Scientist: The target is an intein N-terminal splicing region from Chryseobacterium, possibly a single domain of it: MRRTLPLLALLFFISLSTQVFGQSLVIETLDSYNKMGMTEFQNEVKKMNFKLSDKTQSADFVLNEYEHPTYKFKLSKFEYIKDKSQNRIEFEFNNLHDYKKYMEALQRGGYKETEKGKTITKEPYVDYYKGKQHIRMVLPKENQSAPYSILVFK

The starting design is a 70-residue minibinder: MRRDIDFKNVDFESLSVEDLRELTIEELIEIFYNNPGHEEEFLKVVKTLVEIDSRLPYLDLYAAVKRNIQ

Computed backbone of the complex, before any changes:
């Protein structure tokens, strides 16, 4: 009894940990974060061990930024009071595997490439649309292997 | 009348709020590119500007600069 209960708890914990790592923040999850308020959003990302790292606030917007202490992934929620078209979730990550998973999800989801460009800091980006849903993939600068960002607009 | 600021050699600690409000987005971008190695100082300046003057381009610049400090 005693040894079987700790082993089952360990296997359950390993399975939950594997699910968290093996189920990166999929596009649908990032989109759901746009529909939350900031309090609910904080509660959800804390379950994934993200810690609040910075807040930027004015009369016209709130930006809350979170960082995963182990993986150094960054997750941010932008909320504008007047121009809600810029509201978005930004997820910064650091590996090609996750980038390829997002690209596969975009293709399977029926997203269409609409624009390419460079950010004001010269990272290449590609825009994707499915109806009104707008996603931007930001790639590393030339000669860099990281970071990547996915921007999911509300 | 705004102060003369040497965009290629900015003294970030001497910039006032009034100095910041008179800079355009294009001038802020020029300052960023001409002061390599001072990205954290620049980030503080832009964060202050964003909190005082919540124009959309300033917030986008702030987010972009943060990506470049890693």
């Amino acid at each position: 009894m005693r040894r079987t209960l700790p082993l089952l708890a360990l296997l359950f914990f390993i399975s939950l940990s594997t699910q968290v790592f093996g189920q990166s923040l999929v596009i649908e999850t990032l989109d759901s974060y746009n529909k939350m308020g900031m309090t609910e959003f904080q509660n959800e990302v804390k379950k994934m061990n993200f810690k609040l790292s910075d807040k930027t606030q004015s009369a016209d917007f709130v930006l809350n930024e979170y960082e995963h202490p182990t993986y150094k992934f960054k997750l941010s929620k932008f909320e504008y009071i007047k121009d809600k078209s810029q509201n978005r979730i930004e997820f910064e990550f650091n590996n090609l595997h996750d980038y390829k998973k997002y690209m596969e999800a975009l293709q399977r989801g029926g997203y269409k490439e609409t624009e390419k460009g460079k950010t004001i800091t010269k990272e290449p980006y590609v825009d994707y649309y499915k109806g009104k849903q707008h996603i931007r993939m930001v790639l590393p600068k030339e000669n860099q292997s990281a970071p990547y960002s996915i921007l999911v607009f509300k | 009348m705004r102060r003369d600021i040497d965009f290629k050699n900015v003294d970030f600690e001497s910039l006032s709020v009034e100095d910041l409000r008179e800079l355009t987005i294009e001038e802020l971008i020029e300052i960023f590119y001409n002061n390599p190695g001072h990205e954290e100082e620049f980030l503080k300046v832009v964060k202050t500007l964003v909190e005082i003057d919540s124009r959309l381009p300033y917030l986008d610049l702030y987010a972009a600069v943060k990506r470049n400090i890693q």

How does it sit on the target?

Colleague: The prediction finds no reliable placement for it. All structures and binding outcomes here are computed, not measured.

Scientist: The first step swaps the binder's Leu56 to Ile and Asn68 to Gln, both in helix 4, with no settled contacts to start from. Is that a gain, a loss or neutral for binding?

Colleague: A predicted gain, and this becomes the incumbent, the design that later swaps build on. The binder now settles, with Ile56 against target Tyr80, Asp83 and Gln86, and Gln68 against target Thr121 and Lys141. Ile's branching or Gln's longer reach may help seat the helix, but the credit can't be divided.

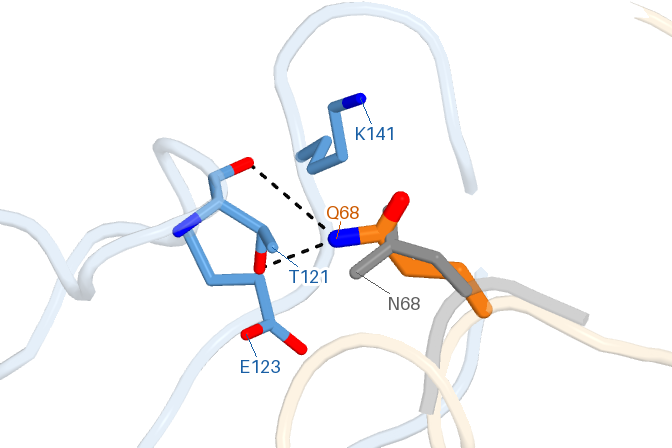
Binder Asn68 to Gln beside target Thr121, Glu123 and Lys141, with the old side chain gray, the new one orange and target residues blue. In every panel, a dashed line is a polar contact in that particular model; the text follows the consensus of the predictions, so the two can differ.

Scientist: Now Gln68 to Phe, at that contact with target Thr121 and Lys141. Tell me if it compromises binding.

Colleague: Yes, predicted binding is weaker, and the placement becomes uncertain. A rigid aromatic ring probably suits this polar patch less well than a flexible amide.

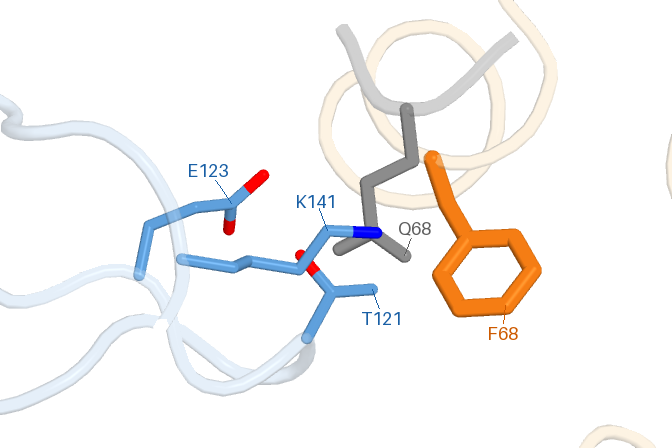
Binder Gln68 to Phe, with target Thr121, Glu123 and Lys141.

Scientist: In helix 4, Asp60 forms a salt bridge with target Arg88, and Leu61 rests on target Ile120. Do Asp60 to Ser and Leu61 to Arg leave binding better or worse?

Colleague: Far worse in the prediction, with no dependable pose. Ser gives up the charge pairing, while Arg brings a charge to a hydrophobic contact. Either could be responsible.

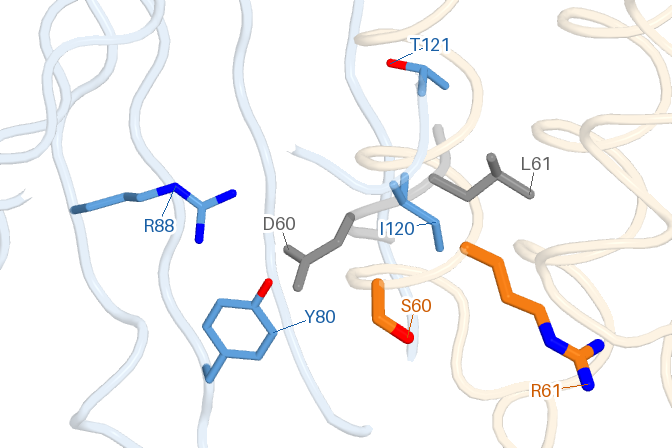
Binder Asp60 to Ser and Leu61 to Arg, overlaid on the incumbent's pose, with target Tyr80, Arg88, Ile120 and Thr121.

Scientist: On the same helix, Leu59 sits against target Phe61, Phe78 and Tyr80, and Arg67 pairs with target Glu90 and Glu123. Does binding get worse or better with Leu59 to Val and Arg67 to Tyr?

Colleague: Most likely neither, by the prediction, so the incumbent stays. Val59 touches the same aromatic rings. Tyr67 trades the salt bridges for packing against target Glu92, Glu123, Val138 and Pro147, plus a hydrogen bond to Pro147's backbone. The swaps could each be harmless, or could offset one another.

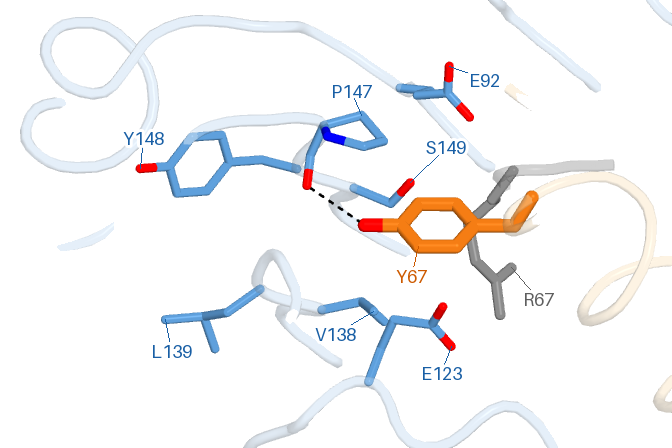
Binder Arg67 to Tyr, with nearby target residues including Glu92, Glu123, Val138 and Pro147.

Scientist: Pro36, in a loop, has no lasting contact, while Ala64 in helix 4 touches target Thr121. Do Pro36 to Lys and Ala64 to Ser strengthen binding?

Colleague: No, predicted binding stays about the same, and neither is kept. Lys36 finds no partner. Ser64 hydrogen-bonds to target Thr119, Thr121 and Glu123, but those bonds may only repay the cost of taking polar groups out of water.

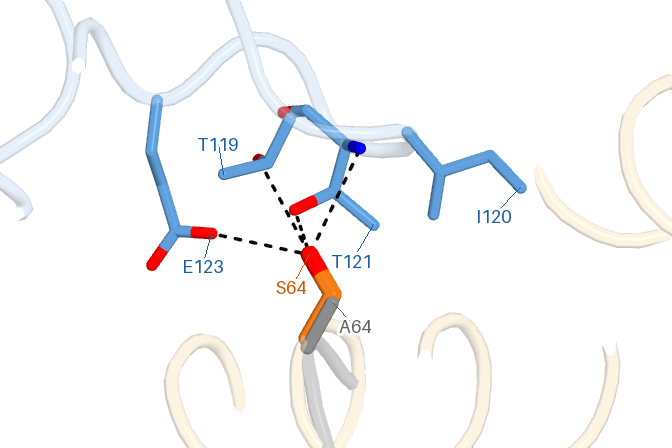
Binder Ala64 to Ser, with target Thr119, Ile120, Thr121 and Glu123.

Scientist: Ile29 in helix 2 leans on target Ile120. Ser54, in a loop, hydrogen-bonds to target Ser58 and Asp60 and touches target Phe61. How would you label Ile29 to Leu with Ser54 to Pro?

Colleague: A predicted loss, and the binder has no clear position. Pro lacks the hydroxyl and restricts the loop's backbone, a plausible cause, though Leu's different shape could also matter.

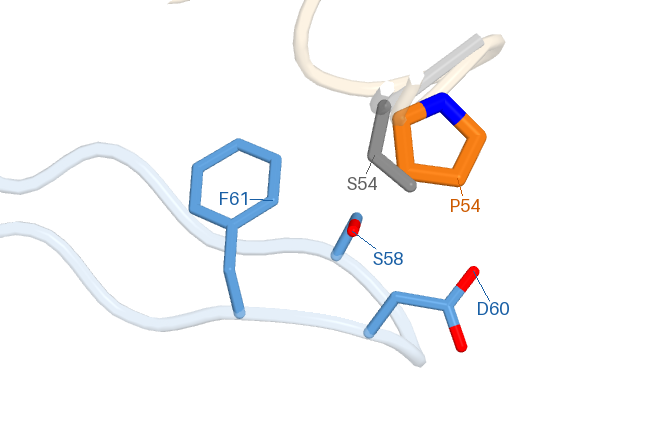
Binder Ser54 to Pro, with target Ser58, Asp60 and Phe61.

Scientist: Ile69, in the binder's tail, only grazes target Lys74. Does Ile69 to Val compromise binding?

Colleague: No, binding is predicted to be intact, and the incumbent stands. Val grazes the same lysine, so the missing carbon probably contributes little. Binder Tyr62 loses its hydrogen bond to target Glu65 at no evident cost.

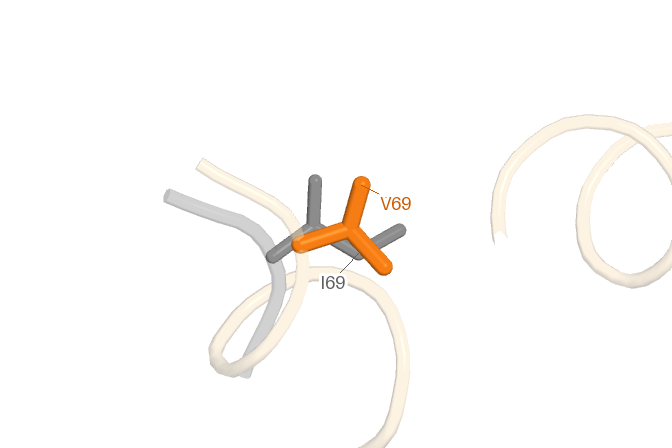
Binder Ile69 to Val, with no target residue near enough to show.

Scientist: Lys47 in helix 3 makes a salt bridge with target Asp54, bonds to the backbone of target Lys55 and lies against target Thr56. Is Lys47 to Gly better or worse than the incumbent?

Colleague: Much worse, as modelled, and no stable placement emerges. Gly removes the whole side chain that grips this target strand, and it may also loosen the helix.

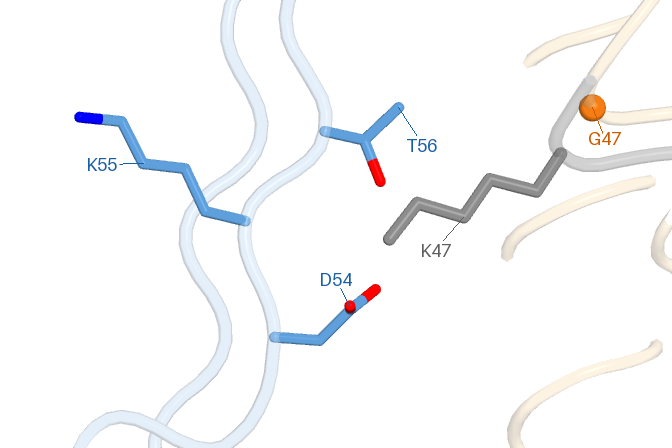
Binder Lys47 to Gly, with target Asp54, Lys55 and Thr56.

Scientist: Take Ser54 to His, at the loop contact with target Ser58, Asp60 and Phe61, together with Val65 to His, where helix 4 just brushes target Thr121. Which way does binding go?

Colleague: Most likely far worse, and the predicted pose is unreliable. His may be too bulky for the spot Ser occupies. Both variants that replace Ser54 fare poorly, but each carries a second swap, so the case against changing it is only suggestive.

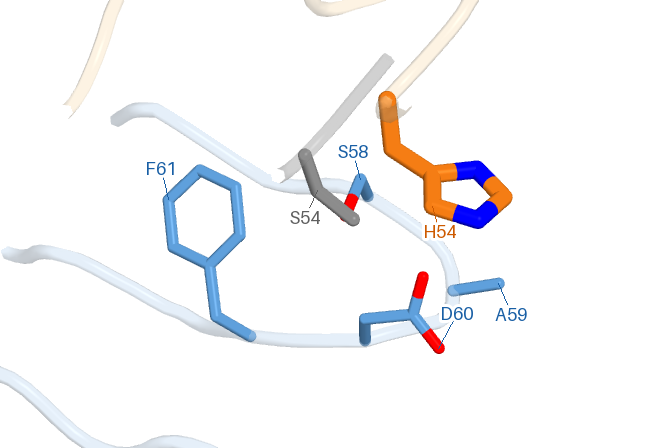
Binder Ser54 to His, superposed on the incumbent's pose, with target Ser58, Ala59, Asp60 and Phe61.

Scientist: Val50 in helix 3 nestles against target Phe61. Does Val50 to Tyr strengthen binding?

Colleague: No, predicted binding gets much weaker, with no convincing pose. Two aromatic rings can stack well, but there is probably too little room here for anything so large.

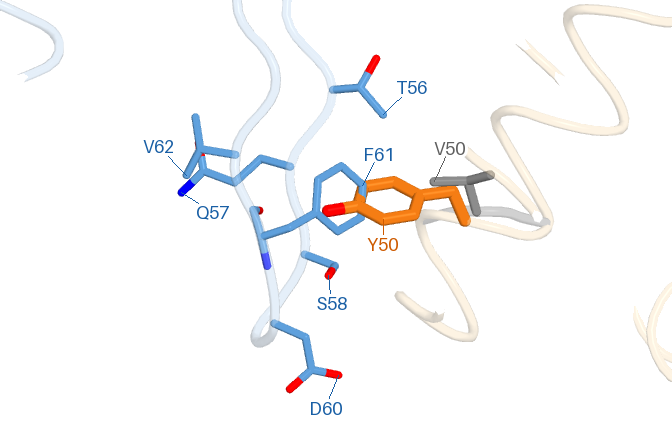
Binder Val50 to Tyr, placed on the incumbent's pose, with nearby target residues including Thr56, Ser58 and Phe61.

Scientist: Next is Leu59 to Val by itself, facing target Phe61, Phe78 and Tyr80. Gain, loss or neutral?

Colleague: A large predicted gain, making this the new incumbent. Val keeps the same aromatic partners. Meanwhile binder Val50 now packs against target Thr56, and binder Lys47 switches from packing against that residue to hydrogen-bonding with it. The shorter side chain may let the helices settle more snugly. Since this swap gives no net gain when paired with Arg67 to Tyr, Tyr67 apparently cancels its benefit, perhaps through the lost salt bridges.

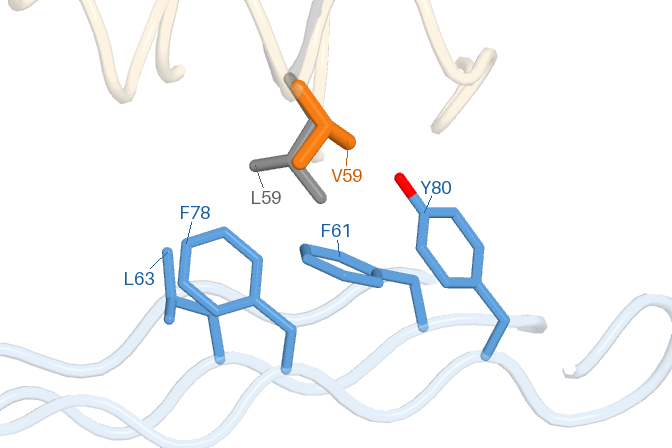
Binder Leu59 to Val, with target Phe61, Leu63, Phe78 and Tyr80.

Scientist: Lys66 in helix 4 forms salt bridges with target Asp54 and Glu65. Tell me if Lys66 to Ile compromises binding.

Colleague: Yes, severely in the prediction. The binder still docks, with Ile66 touching target Lys74 and bonding to it through the binder's backbone. But both salt bridges go, as does the bond from binder Tyr62 to target Glu65. That acidic pair probably needs a positive partner.

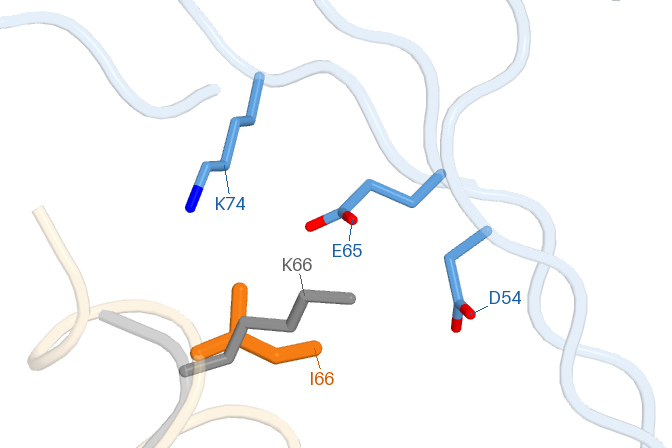
Binder Lys66 to Ile, with target Asp54, Glu65 and Lys74.

Scientist: Arg3, near the binder's N-terminus, has no steady partner, and Tyr33 in helix 2 hydrogen-bonds to the backbone of target Thr121. Do Arg3 to Lys and Tyr33 to Asp leave binding better or worse?

Colleague: Neither; predicted binding looks about equal, so the incumbent remains. Lys3 and Asp33 both lack lasting target contacts, which suggests the tyrosine's bond is dispensable here.

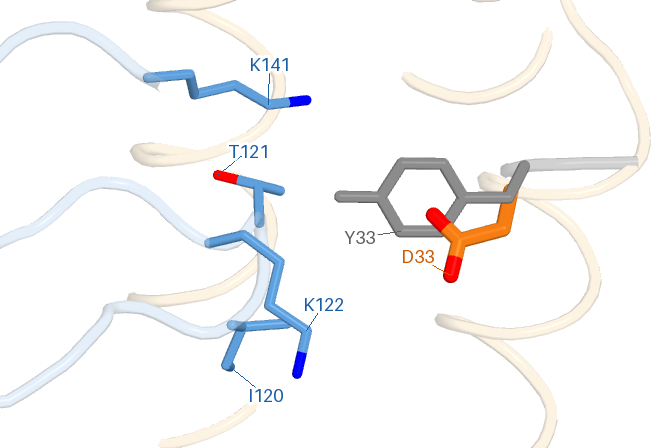
Binder Tyr33 to Asp, with target Ile120, Thr121, Lys122 and Lys141.

Scientist: Arg55, in the loop before helix 4, holds no persistent contact. Does binding get worse or better with Arg55 to Pro?

Colleague: Most likely neither, as computed, and the swap isn't kept. Pro55 doesn't engage the target either, and the loop seems to accommodate its rigid ring.

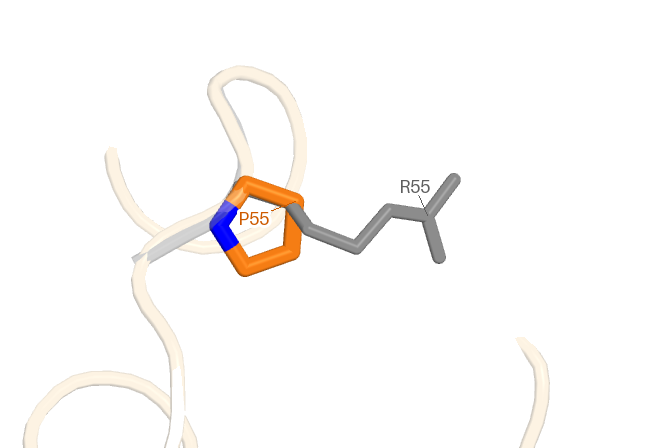
Binder Arg55 to Pro, with no target residue close enough to draw.

Scientist: Ile29 still rests on target Ile120, while Thr48 in helix 3 has no regular contact. Do Ile29 to Val and Thr48 to Lys strengthen binding?

Colleague: Yes, predicted binding strengthens, and both join the incumbent. Val29 stays on target Ile120, Lys48 has no steady partner, and binder Tyr33 gains a hydrogen bond to target Lys141. Val may ease the fit of helix 2, or Lys may stabilize helix 3, since it favors helices more than Thr does. The contacts don't tell us which.

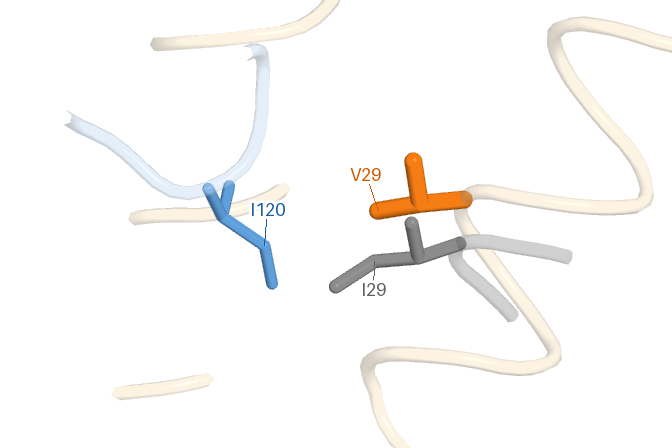
Binder Ile29 to Val, with target Ile120.

Scientist: Back at the tail's faint contact with target Lys74, how would you label Ile69 to Thr?

Colleague: Neutral in the prediction, so Ile stays. Thr loses even that light touch. With Val also tolerated, this position appears to contribute little.

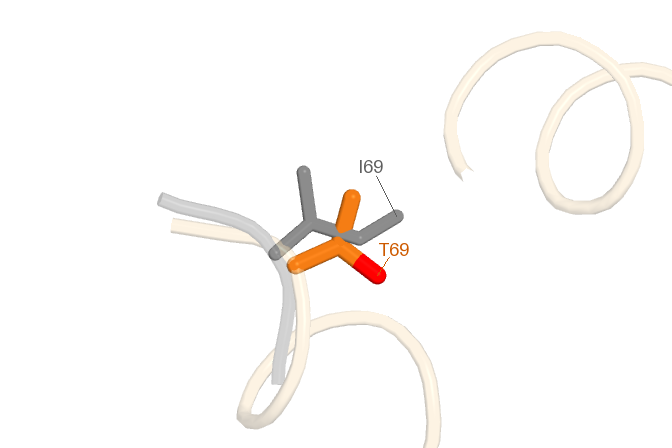
Binder Ile69 to Thr, with no target residue within drawing range.

Scientist: Ile56 now lies against target Tyr80 and Gln86, and Ala64 against target Thr121. Do Ile56 to Arg and Ala64 to Glu compromise binding?

Colleague: Yes, modelled binding is weaker. Arg56 keeps target Gln86 but loses Tyr80, and puts its positive charge near target Arg88. Glu64 packs against target Thr119 and Ile120 and bonds to the latter's backbone. Repulsion between the arginines is a plausible cause, though the larger, charged Glu may share the blame.

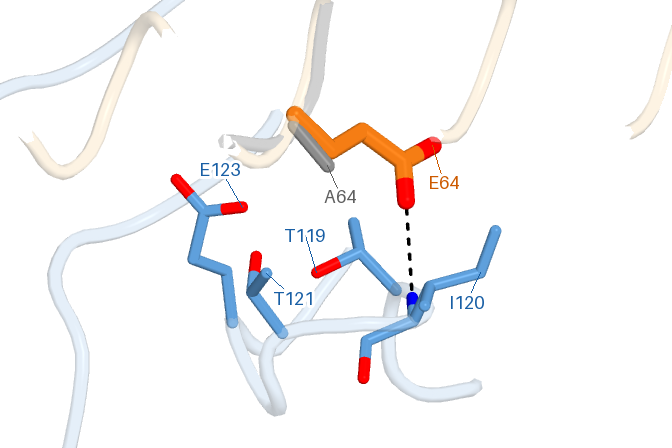
Binder Ala64 to Glu, with target Thr119, Ile120, Thr121 and Glu123.

Scientist: Lys47 pairs with target Asp54 and hydrogen-bonds to target Thr56 and Lys55's backbone. Tyr62 in helix 4 bonds to target Asp54 and Glu65 and covers target Leu63. Do Lys47 to Met and Tyr62 to Val leave binding better or worse?

Colleague: Far worse by prediction, and the pose is no longer trustworthy. Met has roughly Lys's length without its charge, and Val lacks Tyr's reach and hydroxyl. Together they strip two partners from target Asp54, a likely cause, though their shares can't be separated.

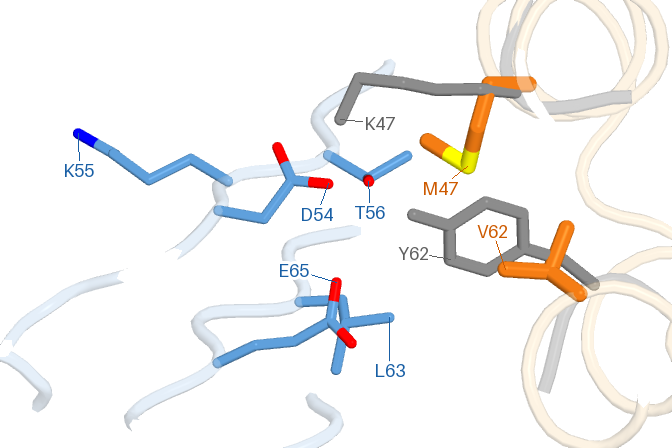
Binder Lys47 to Met and Tyr62 to Val, overlaid on the incumbent's pose, with target Asp54, Lys55, Thr56, Leu63 and Glu65.

Scientist: Which design comes out best overall?

Colleague: The one carrying Ile29 to Val, Thr48 to Lys, Leu56 to Ile, Leu59 to Val and Asn68 to Gln. It is predicted to bind far better than the start, with a well-defined interface. Its sequence is: MRRDIDFKNVDFESLSVEDLRELTIEELVEIFYNNPGHEEEFLKVVKKLVEIDSRIPYVDLYAAVKRQIQ

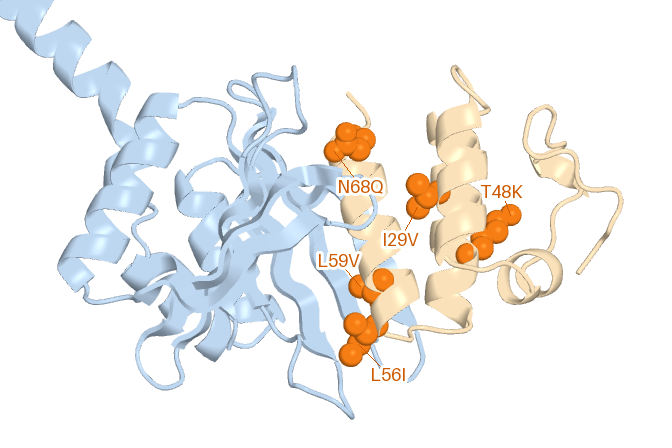
The whole final complex, with the target pale blue, the binder pale orange and the side chains that differ from the start as orange spheres.

Scientist: So what does this target want from a binder?

Colleague: The predictions favor compact hydrophobic side chains on its aromatic strand surface. Binder Val59 sits on target Phe61, Phe78 and Tyr80, with Val50, Ile56 and Ala63 around it. Binder Ile25 and Val29 cover target Ile120.

Around that packing, they favor matched charges. Binder Lys47 meets target Asp54, and binder Lys66 meets both Asp54 and Glu65, with binder Tyr62 hydrogen-bonding to the same pair. Binder Arg67 meets target Glu90 and Glu123, while binder Asp60 meets target Arg88. Neutral polar residues complete the fit: binder Ser54 by target Ser58, and binder Gln68 among target Thr121, Glu123 and Lys141.

Binder positions 3, 36, 55 and 69 look tolerant. The predictions argue against large rings at 50 or 68, against giving up the lysines at 47 or 66, and against Tyr in place of Arg67. Less certainly, because the swaps come in pairs, they disfavor replacing Ser54, Asp60 or Tyr62, or putting Arg at 56 or 61.